# Reshaping a minibinder against a Dyadobacter response regulator

The target is a two-component response regulator of unclassified family from Dyadobacter, possibly a single domain of it: MANQFKVLVVDDDPDDQLLIEEAFQTGEMHCEMQFASDGRQALSILDKGESYIPDLIVLDLNMPGMNGFEVLSQLQATDLFPRIPVVVLTTSSEADYIDKSYDLGAKSFIVKPKSFRELENIANNLKVYWFKTVSLARIPFQAK

The starting design is a 67-residue minibinder: PLSFEERLKIYVRLMILFAQHGPDDKVLVIITPDEVSLRVANEEDKEKVERILKEHGIDVEVVVKSN

Structure prediction before any mutation:
């Protein structure tokens, strides 16, 4: 395993963070995962981690303080977007949330499933699609 | 009635179809407990996307975003 798929998960619920981590680490494709509990922390990781550029951001919209829409808006204002795909993973299915996510450049919108098996299936499909299918769309520098 | 697994397979097909068409045709792929659907910017994009879906035998709702 020469390269690791890097995932930044932004979600304020520590139980959901653990479930998402477990789901992504299932199977033979291992991920390098980082977690942020709110939007401010997520942006700090992205701003201060010049050697850390995730391959995928998994973003919850409903967070206290800086919510997921503000994170998307800030990402949209940088040179990194749209190079880092953002997939929304949230409990809300309201049309307004979907339309805002569209306007702010999310790649897909996933309503959190009811079971761990379904979450595991989502995670495996995201790993296969974003790592195997789209792996050439990385920011052009080497973190060494 | 489609199971979650069946909806997820459709989700992946939609990601492959529309994420690879480049930046000119922005499409958001949505999966919920009840459905898989697409959001597009306007009626012209909806017509393009619906044609592609028909060509591939995929039956999902395409919704034009508000605003």
């Amino acid at each position: 395993m020469a390269n690791q798929f890097k995932v930044l998960v932004v979600d304020d619920d520590p139980d959901d963070q653990l479930l998402i981590e477990e789901a992504f680490q299932t199977g033979e494709m291992h991920c390098e995962m980082q977690f942020a509990s709110d939007g401010r922390q997520a942006l700090s990781i992205l701003d201060k981690g010049e050697s850390y550029i995730p391959d995928l951001i998994v973003l919850d919209l409903n967070m206290p303080g800086m919510n997921g829409f503000e994170v998307l808006s800030q990402l949209q204002a940088t040179d990194l977007f749209p190079r880092i795909p953002v997939v929304v993973l949230t409990t809300s299915s309201e049309a307004d949330y979907i339309d805002k996510s569209y306007d702010l450049g999310a790649k897909s919108f996933i309503v959190k499933p009811k079971s761990f098996r379904e979450l595991e299936n989502i995670a495996n499909n995201l790993k296969v699609y974003w790592f195997k299918t789209v792996s050439l769309a990385r920011i052009p520098f080497q973190a060494k | 009635p489609l199971s979650f697994e069946e909806r997820l397979k459709i989700y992946v097909r939609l990601m492959i179809l529309f994420a690879q068409h480049g930046p000119d045709d922005k499409v958001l792929v949505i999966i919920t407990p009840d459905e898989v659907s697409l959001r597009v910017a306007n009626e012209e994009d909806k017509e393009k996307v619906e044609r592609i879906l028909k060509e591939h035998g995929i039956d999902v709702e395409v919704v034009v975003k508000s605003n």

The site centers on a target strand, S108 to V111, which pairs with the binder's first strand through backbone hydrogen bonds. On one side, the binder's first helix lies along the target helix bearing I122 and Y129. On the other, binder strands and loops meet the target helix bearing I98, D99 and Y102. All structures and binding effects here are computed, and none has been tested experimentally.

1. The first variant combines E5D, I30D and K65R, and is predicted to be a far worse binder than the starting design, which remains the current lead. It has no reliable modeled placement. Strand residue I30 normally rests against target I98 and F109, so burying a charge there is a plausible cause, though the swaps are not tested separately.

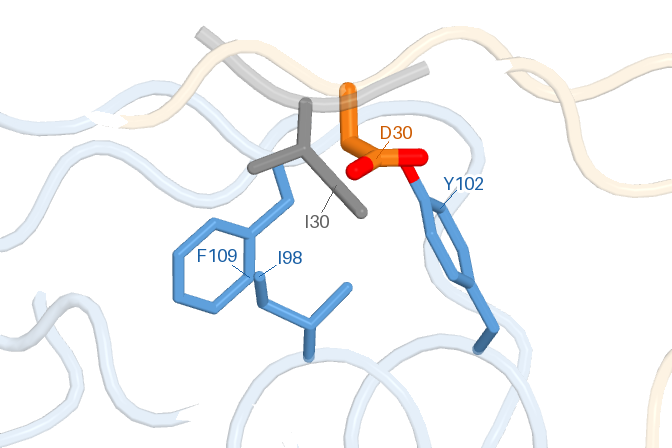
I30D beside target I98, Y102 and F109, with the old side chain gray, the new one orange and target residues blue. Throughout, dashed lines are the polar contacts of just the one model drawn; the text counts only contacts that most of the models share.

2. With F4Y, Y11R and L28E, the predicted interaction suffers badly, and no convincing complex forms. In the current lead, helix residues F4 and Y11 cover target I122 and I110 respectively, while strand residue L28 sits against Y102 and F109. Charged side chains probably suit these greasy surfaces poorly.

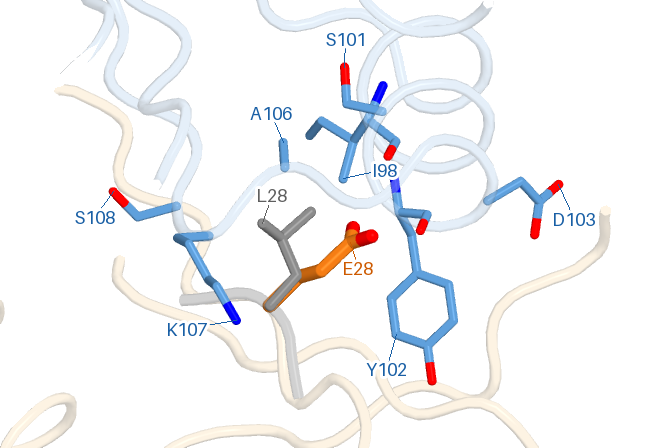
L28E, overlaid on the current lead's pose, near target I98, Y102, A106 and S108.

3. The computed outcome of A19H is no real change in binding. Alanine and histidine at this loop position both only graze target Y129, so the ring appears to add nothing. A19 stays.

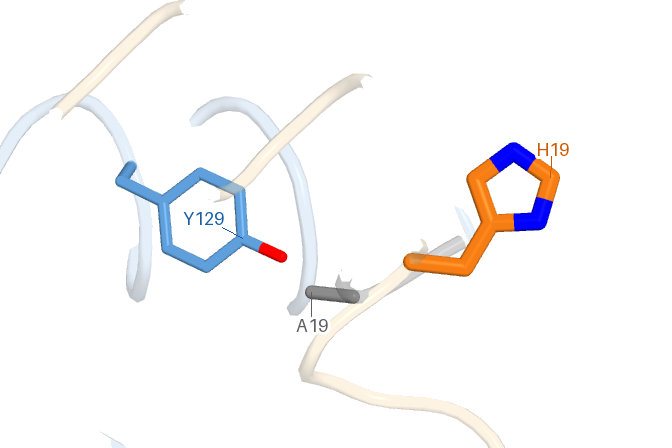
A19H beside target Y129.

4. If the binder takes on A19I, R39Q and A41M, its engagement is expected to be severely impaired. I19 reaches target K107, and M41 keeps alanine's contacts with Y102. On the second strand, Q39 trades a salt bridge to target D99 for a hydrogen bond and leaves I98, while binder S66 loses its bond to D99. A looser hold on that acidic residue may explain the drop.

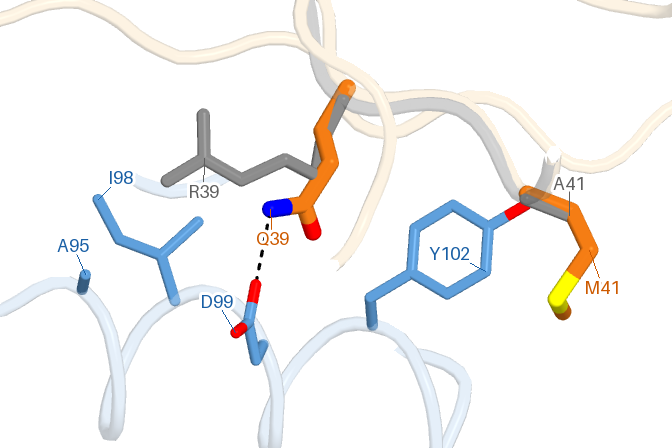
R39Q and A41M near target I98, D99 and Y102.

5. Y11R alone gives a much worse predicted binder than the current lead, with no dependable bound position. The tyrosine hydrogen-bonds to target S108 and leans on I110. Arginine can also donate hydrogen bonds, but its charge is probably costly here. This swap could by itself account for variant 2.

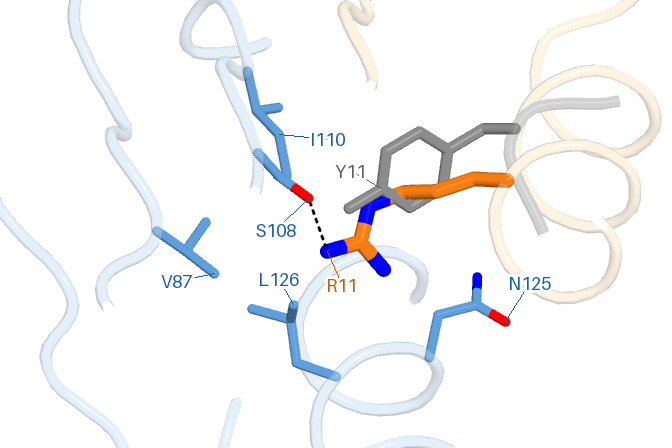
Y11R among target S108, I110 and L126.

6. With I16V, the modeled interaction is essentially unaffected. Both side chains reach from the helix to target Y129, suggesting that isoleucine's extra carbon is dispensable. The swap is not kept.

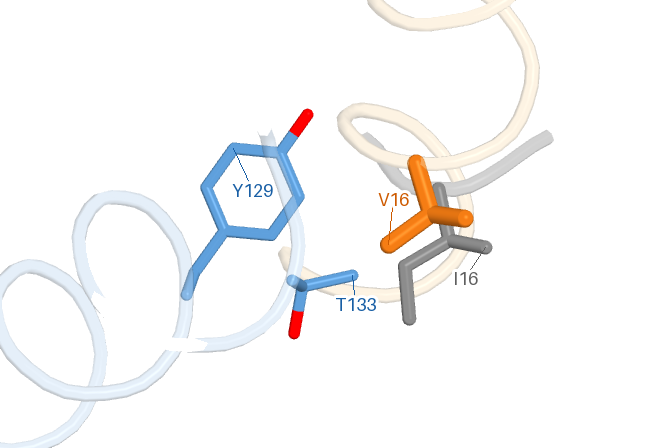
I16V near target Y129 and T133.

7. The predicted outcome of K26Y, I31F and R39N is a loss of binding. Loop residue Y26 adds hydrogen bonds to the target backbone at Y102 and A106, and F31 preserves the strand pairing. N39, however, gives up packing against target I98 and Y102 and reduces the D99 salt bridge to a hydrogen bond. As in variant 4, losing R39 is a suspect.

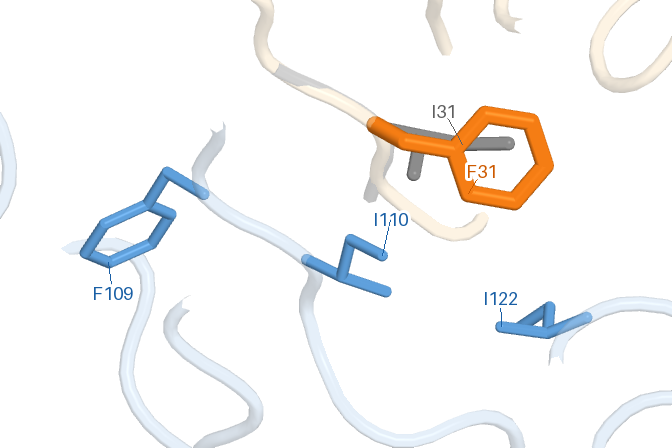
I31F beside target F109, I110 and I122.

8. If the binder takes on L28F, its predicted engagement is greatly impaired. The ring keeps leucine's neighbors and adds target I98, S101 and K107, but binder A41 stops packing against Y102. More contact need not mean a better fit: phenylalanine may crowd a space that leucine already fills.

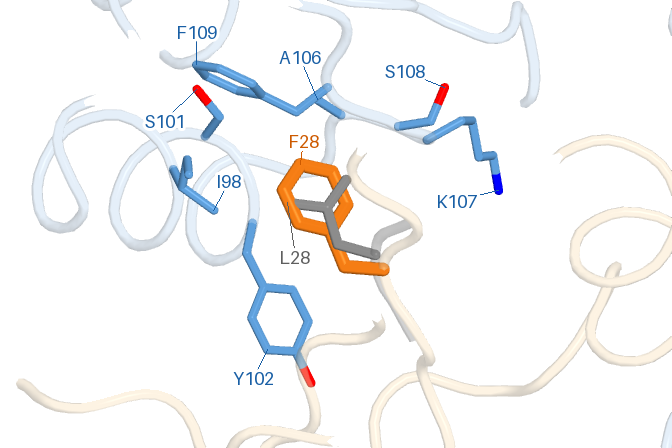
L28F among target I98, S101, Y102, K107 and F109.

9. The I31L variant is predicted to be a better binder, and becomes the current lead. This strand position keeps its backbone bonds to target F109 and V111 and its contact with I110, and now also reaches I122. Leucine branches farther from the backbone than isoleucine, which seems to help it span the target's strand and helix.

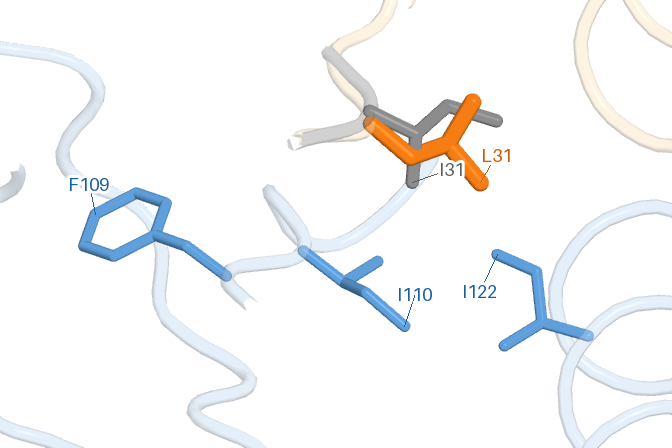
I31L beside target F109, I110 and I122.

10. With L31A, the computed interaction suffers heavily. The backbone pairing and the contact with target I110 survive, but alanine falls short of I122 and probably leaves a hydrophobic gap. L31 stays.

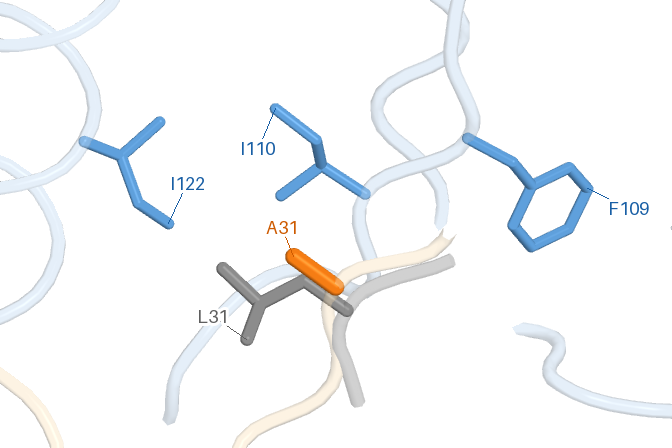
L31A beside target F109, I110 and I122.

11. The outcome of E5F is a predicted loss of binding. The helix glutamate only brushes target N121, whereas phenylalanine rests against it. The contacts do not explain the loss, though a polar amide offers a hydrophobic ring little.

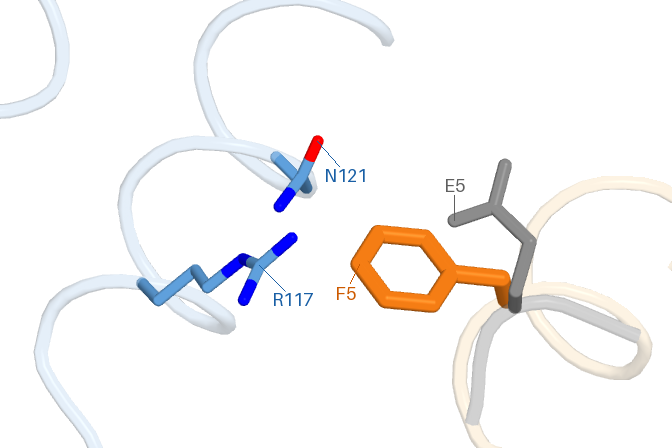
E5F near target R117 and N121.

12. If the binder adopts L31Y, T32R and K65P, its engagement is expected to be impaired. Y31 gains a hydrogen bond to target E118, and R32 bonds to the backbone of S93. But proline removes the loop's salt bridge to target D103, binder S66 lets go of D99, and binder F4 leaves I122. These losses may outweigh the new polar contacts.

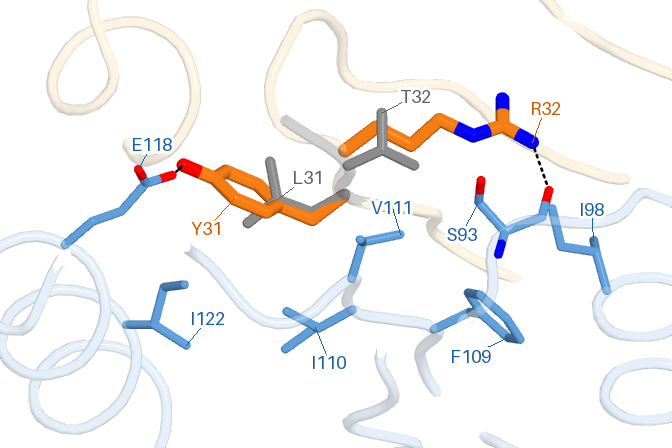
L31Y and T32R near target S93, V111, E118 and I122.

13. The variant with L8I, Y11N and P33L is modeled as about as good a binder as the current lead, and is not adopted. I8 keeps leucine's partners on the target helix. N11 retains the bond to target S108 but leaves I110 and L126, while loop residue 33 shifts from V111 to K114. A ring at position 11 thus seems optional here, although gains and losses could be canceling.

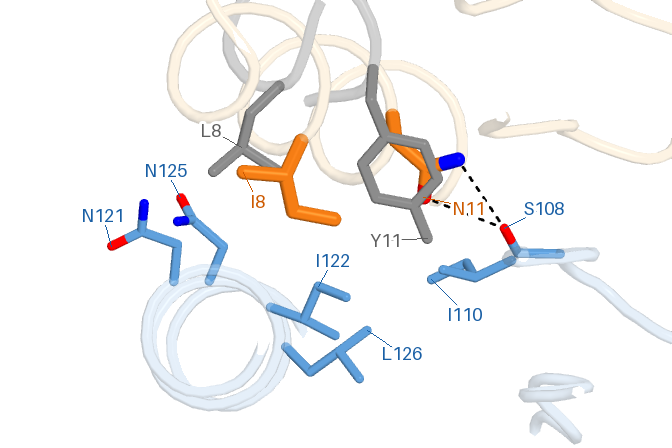
L8I and Y11N near target S108, I110, I122 and N125.

14. The predicted outcome of K26H, L31M and P33Y is a gain in binding, and all three swaps enter the current lead. H26 adds hydrogen bonds to the target backbone at Y102 and A106 and lies against Y102 and G105. M31 holds target I122 but releases I110. Where proline met only target V111, Y33 also covers P113 and K114 and bonds to the K112 backbone. Binder A19 and V29 gain backbone bonds to target K107. The benefit may come from securing both ends of the binder's strand, but no single swap can be credited.

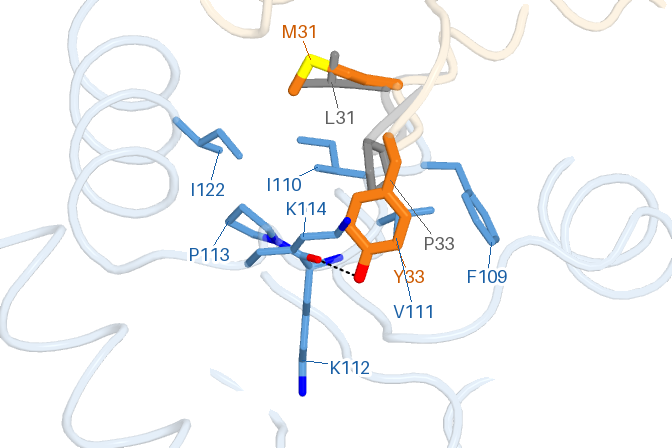
L31M and P33Y near target F109 through K114 and I122.

15. If the binder takes on E5K, Y11H and M31R, its computed engagement is sharply impaired, leaving no trustworthy bound arrangement. E5 has no stable partner, but Y11 covers target I110 and L126, and M31 touches I122. Putting arginine into that hydrophobic cluster is a likely problem, and histidine may contribute.

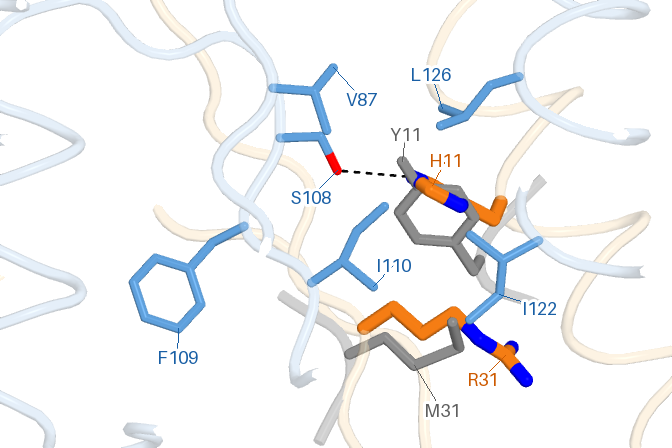
M31R and Y11H among target S108, I110, I122 and L126.

16. The F4K, Q20W and V29H variant is a far worse predicted binder than the current lead, and cannot be placed with confidence. F4 normally lies against target E118, N121 and I122, Q20 skims the surface around W130, and V29 pairs with the target backbone. Either lost hydrophobic cover or added bulk could be responsible.

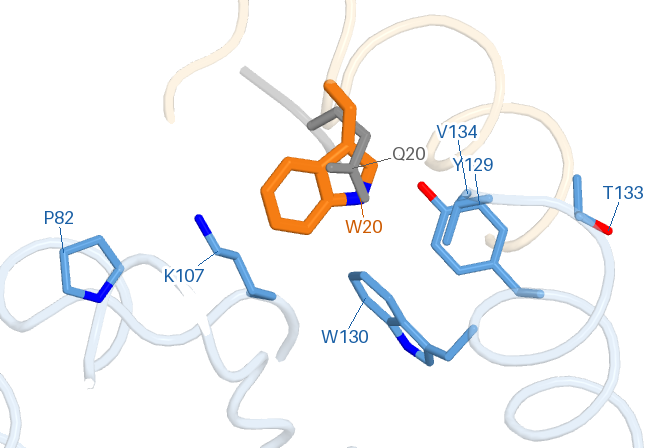
Q20W near target Y129, W130, T133 and V134.

17. With V29P, the predicted interaction suffers. Proline touches target S108 and keeps a backbone bond to F109, but the bond to K107 disappears, as does binder A19's bond to that residue. Proline lacks a backbone amide hydrogen and restricts the chain, which probably frays the strand pairing.

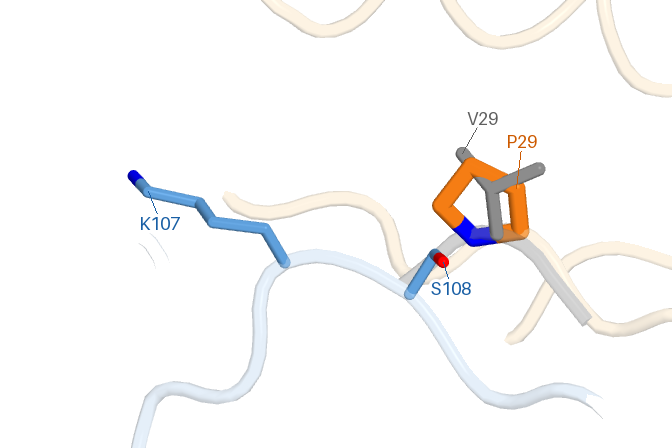
V29P beside target K107 and S108.

18. The modeled outcome of H26Y, M31F and K65R is a loss of binding. Y26 and R65 reproduce the old contacts, and F31 adds target I110. Yet binder L28 loses I98, and binder V29 loses its bond to K107. A rigid ring at position 31 may displace the strand, consistent with variants 7 and 12, although it is never tested alone.

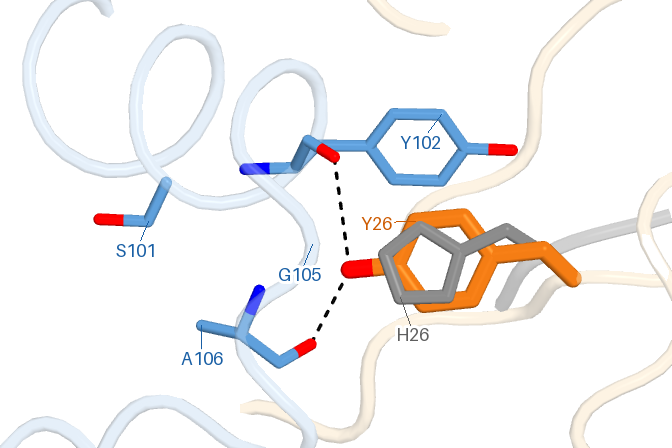
H26Y near target Y102, G105 and A106.

19. If the binder takes on M15E, its engagement is predicted to be impaired. This helix methionine nestles against target S108, Y129 and W130. Glutamate keeps Y129 and hydrogen-bonds to S108 but loses W130, and the new bond probably cannot repay the cost of a charge beside aromatic rings.

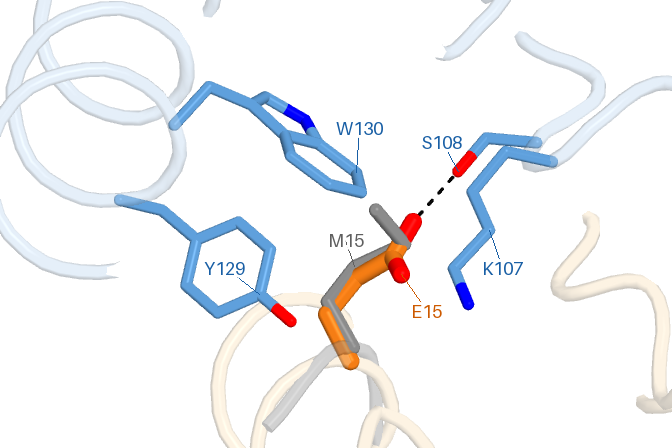
M15E among target S108, Y129 and W130.

The best design is variant 14, which differs from the start by K26H, I31M and P33Y and is predicted to bind far better, with a confidently modeled interface: PLSFEERLKIYVRLMILFAQHGPDDHVLVIMTYDEVSLRVANEEDKEKVERILKEHGIDVEVVVKSN

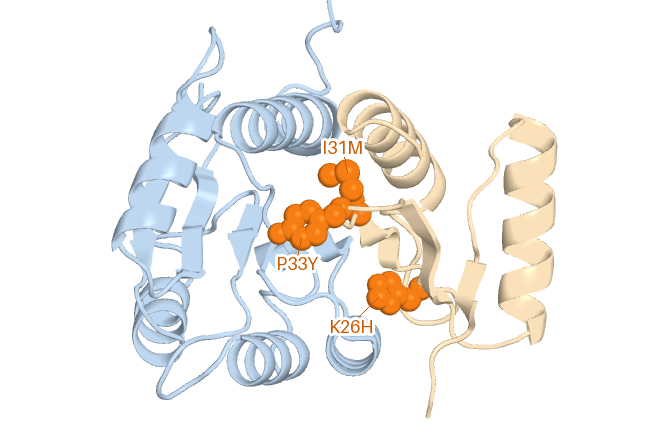
The final complex, with the target pale blue, the binder pale orange and side chains that differ from the start as orange spheres.

The predictions favor a binder that pairs with the target backbone from K107 to V111 through positions 29 and 31, and surrounds that pairing with well-fitted hydrophobic side chains: leucine at 28, isoleucine at 30, and leucine or methionine at 31. On the binder's helix, they favor methionine at 15 and a neutral hydrogen-bonding partner for target S108 at 11. Evidence from combined swaps also supports H26 and Y33, which bond to the target backbone at either end of the strand, and positive charges at 39 and 65, facing target D99 and D103.

They disfavor arginine at 11, glutamate at 15, phenylalanine at 5 or 28, proline at 29 and alanine at 31. Less directly, they argue against aromatic rings at 31 and charges at 28, 30 or 31.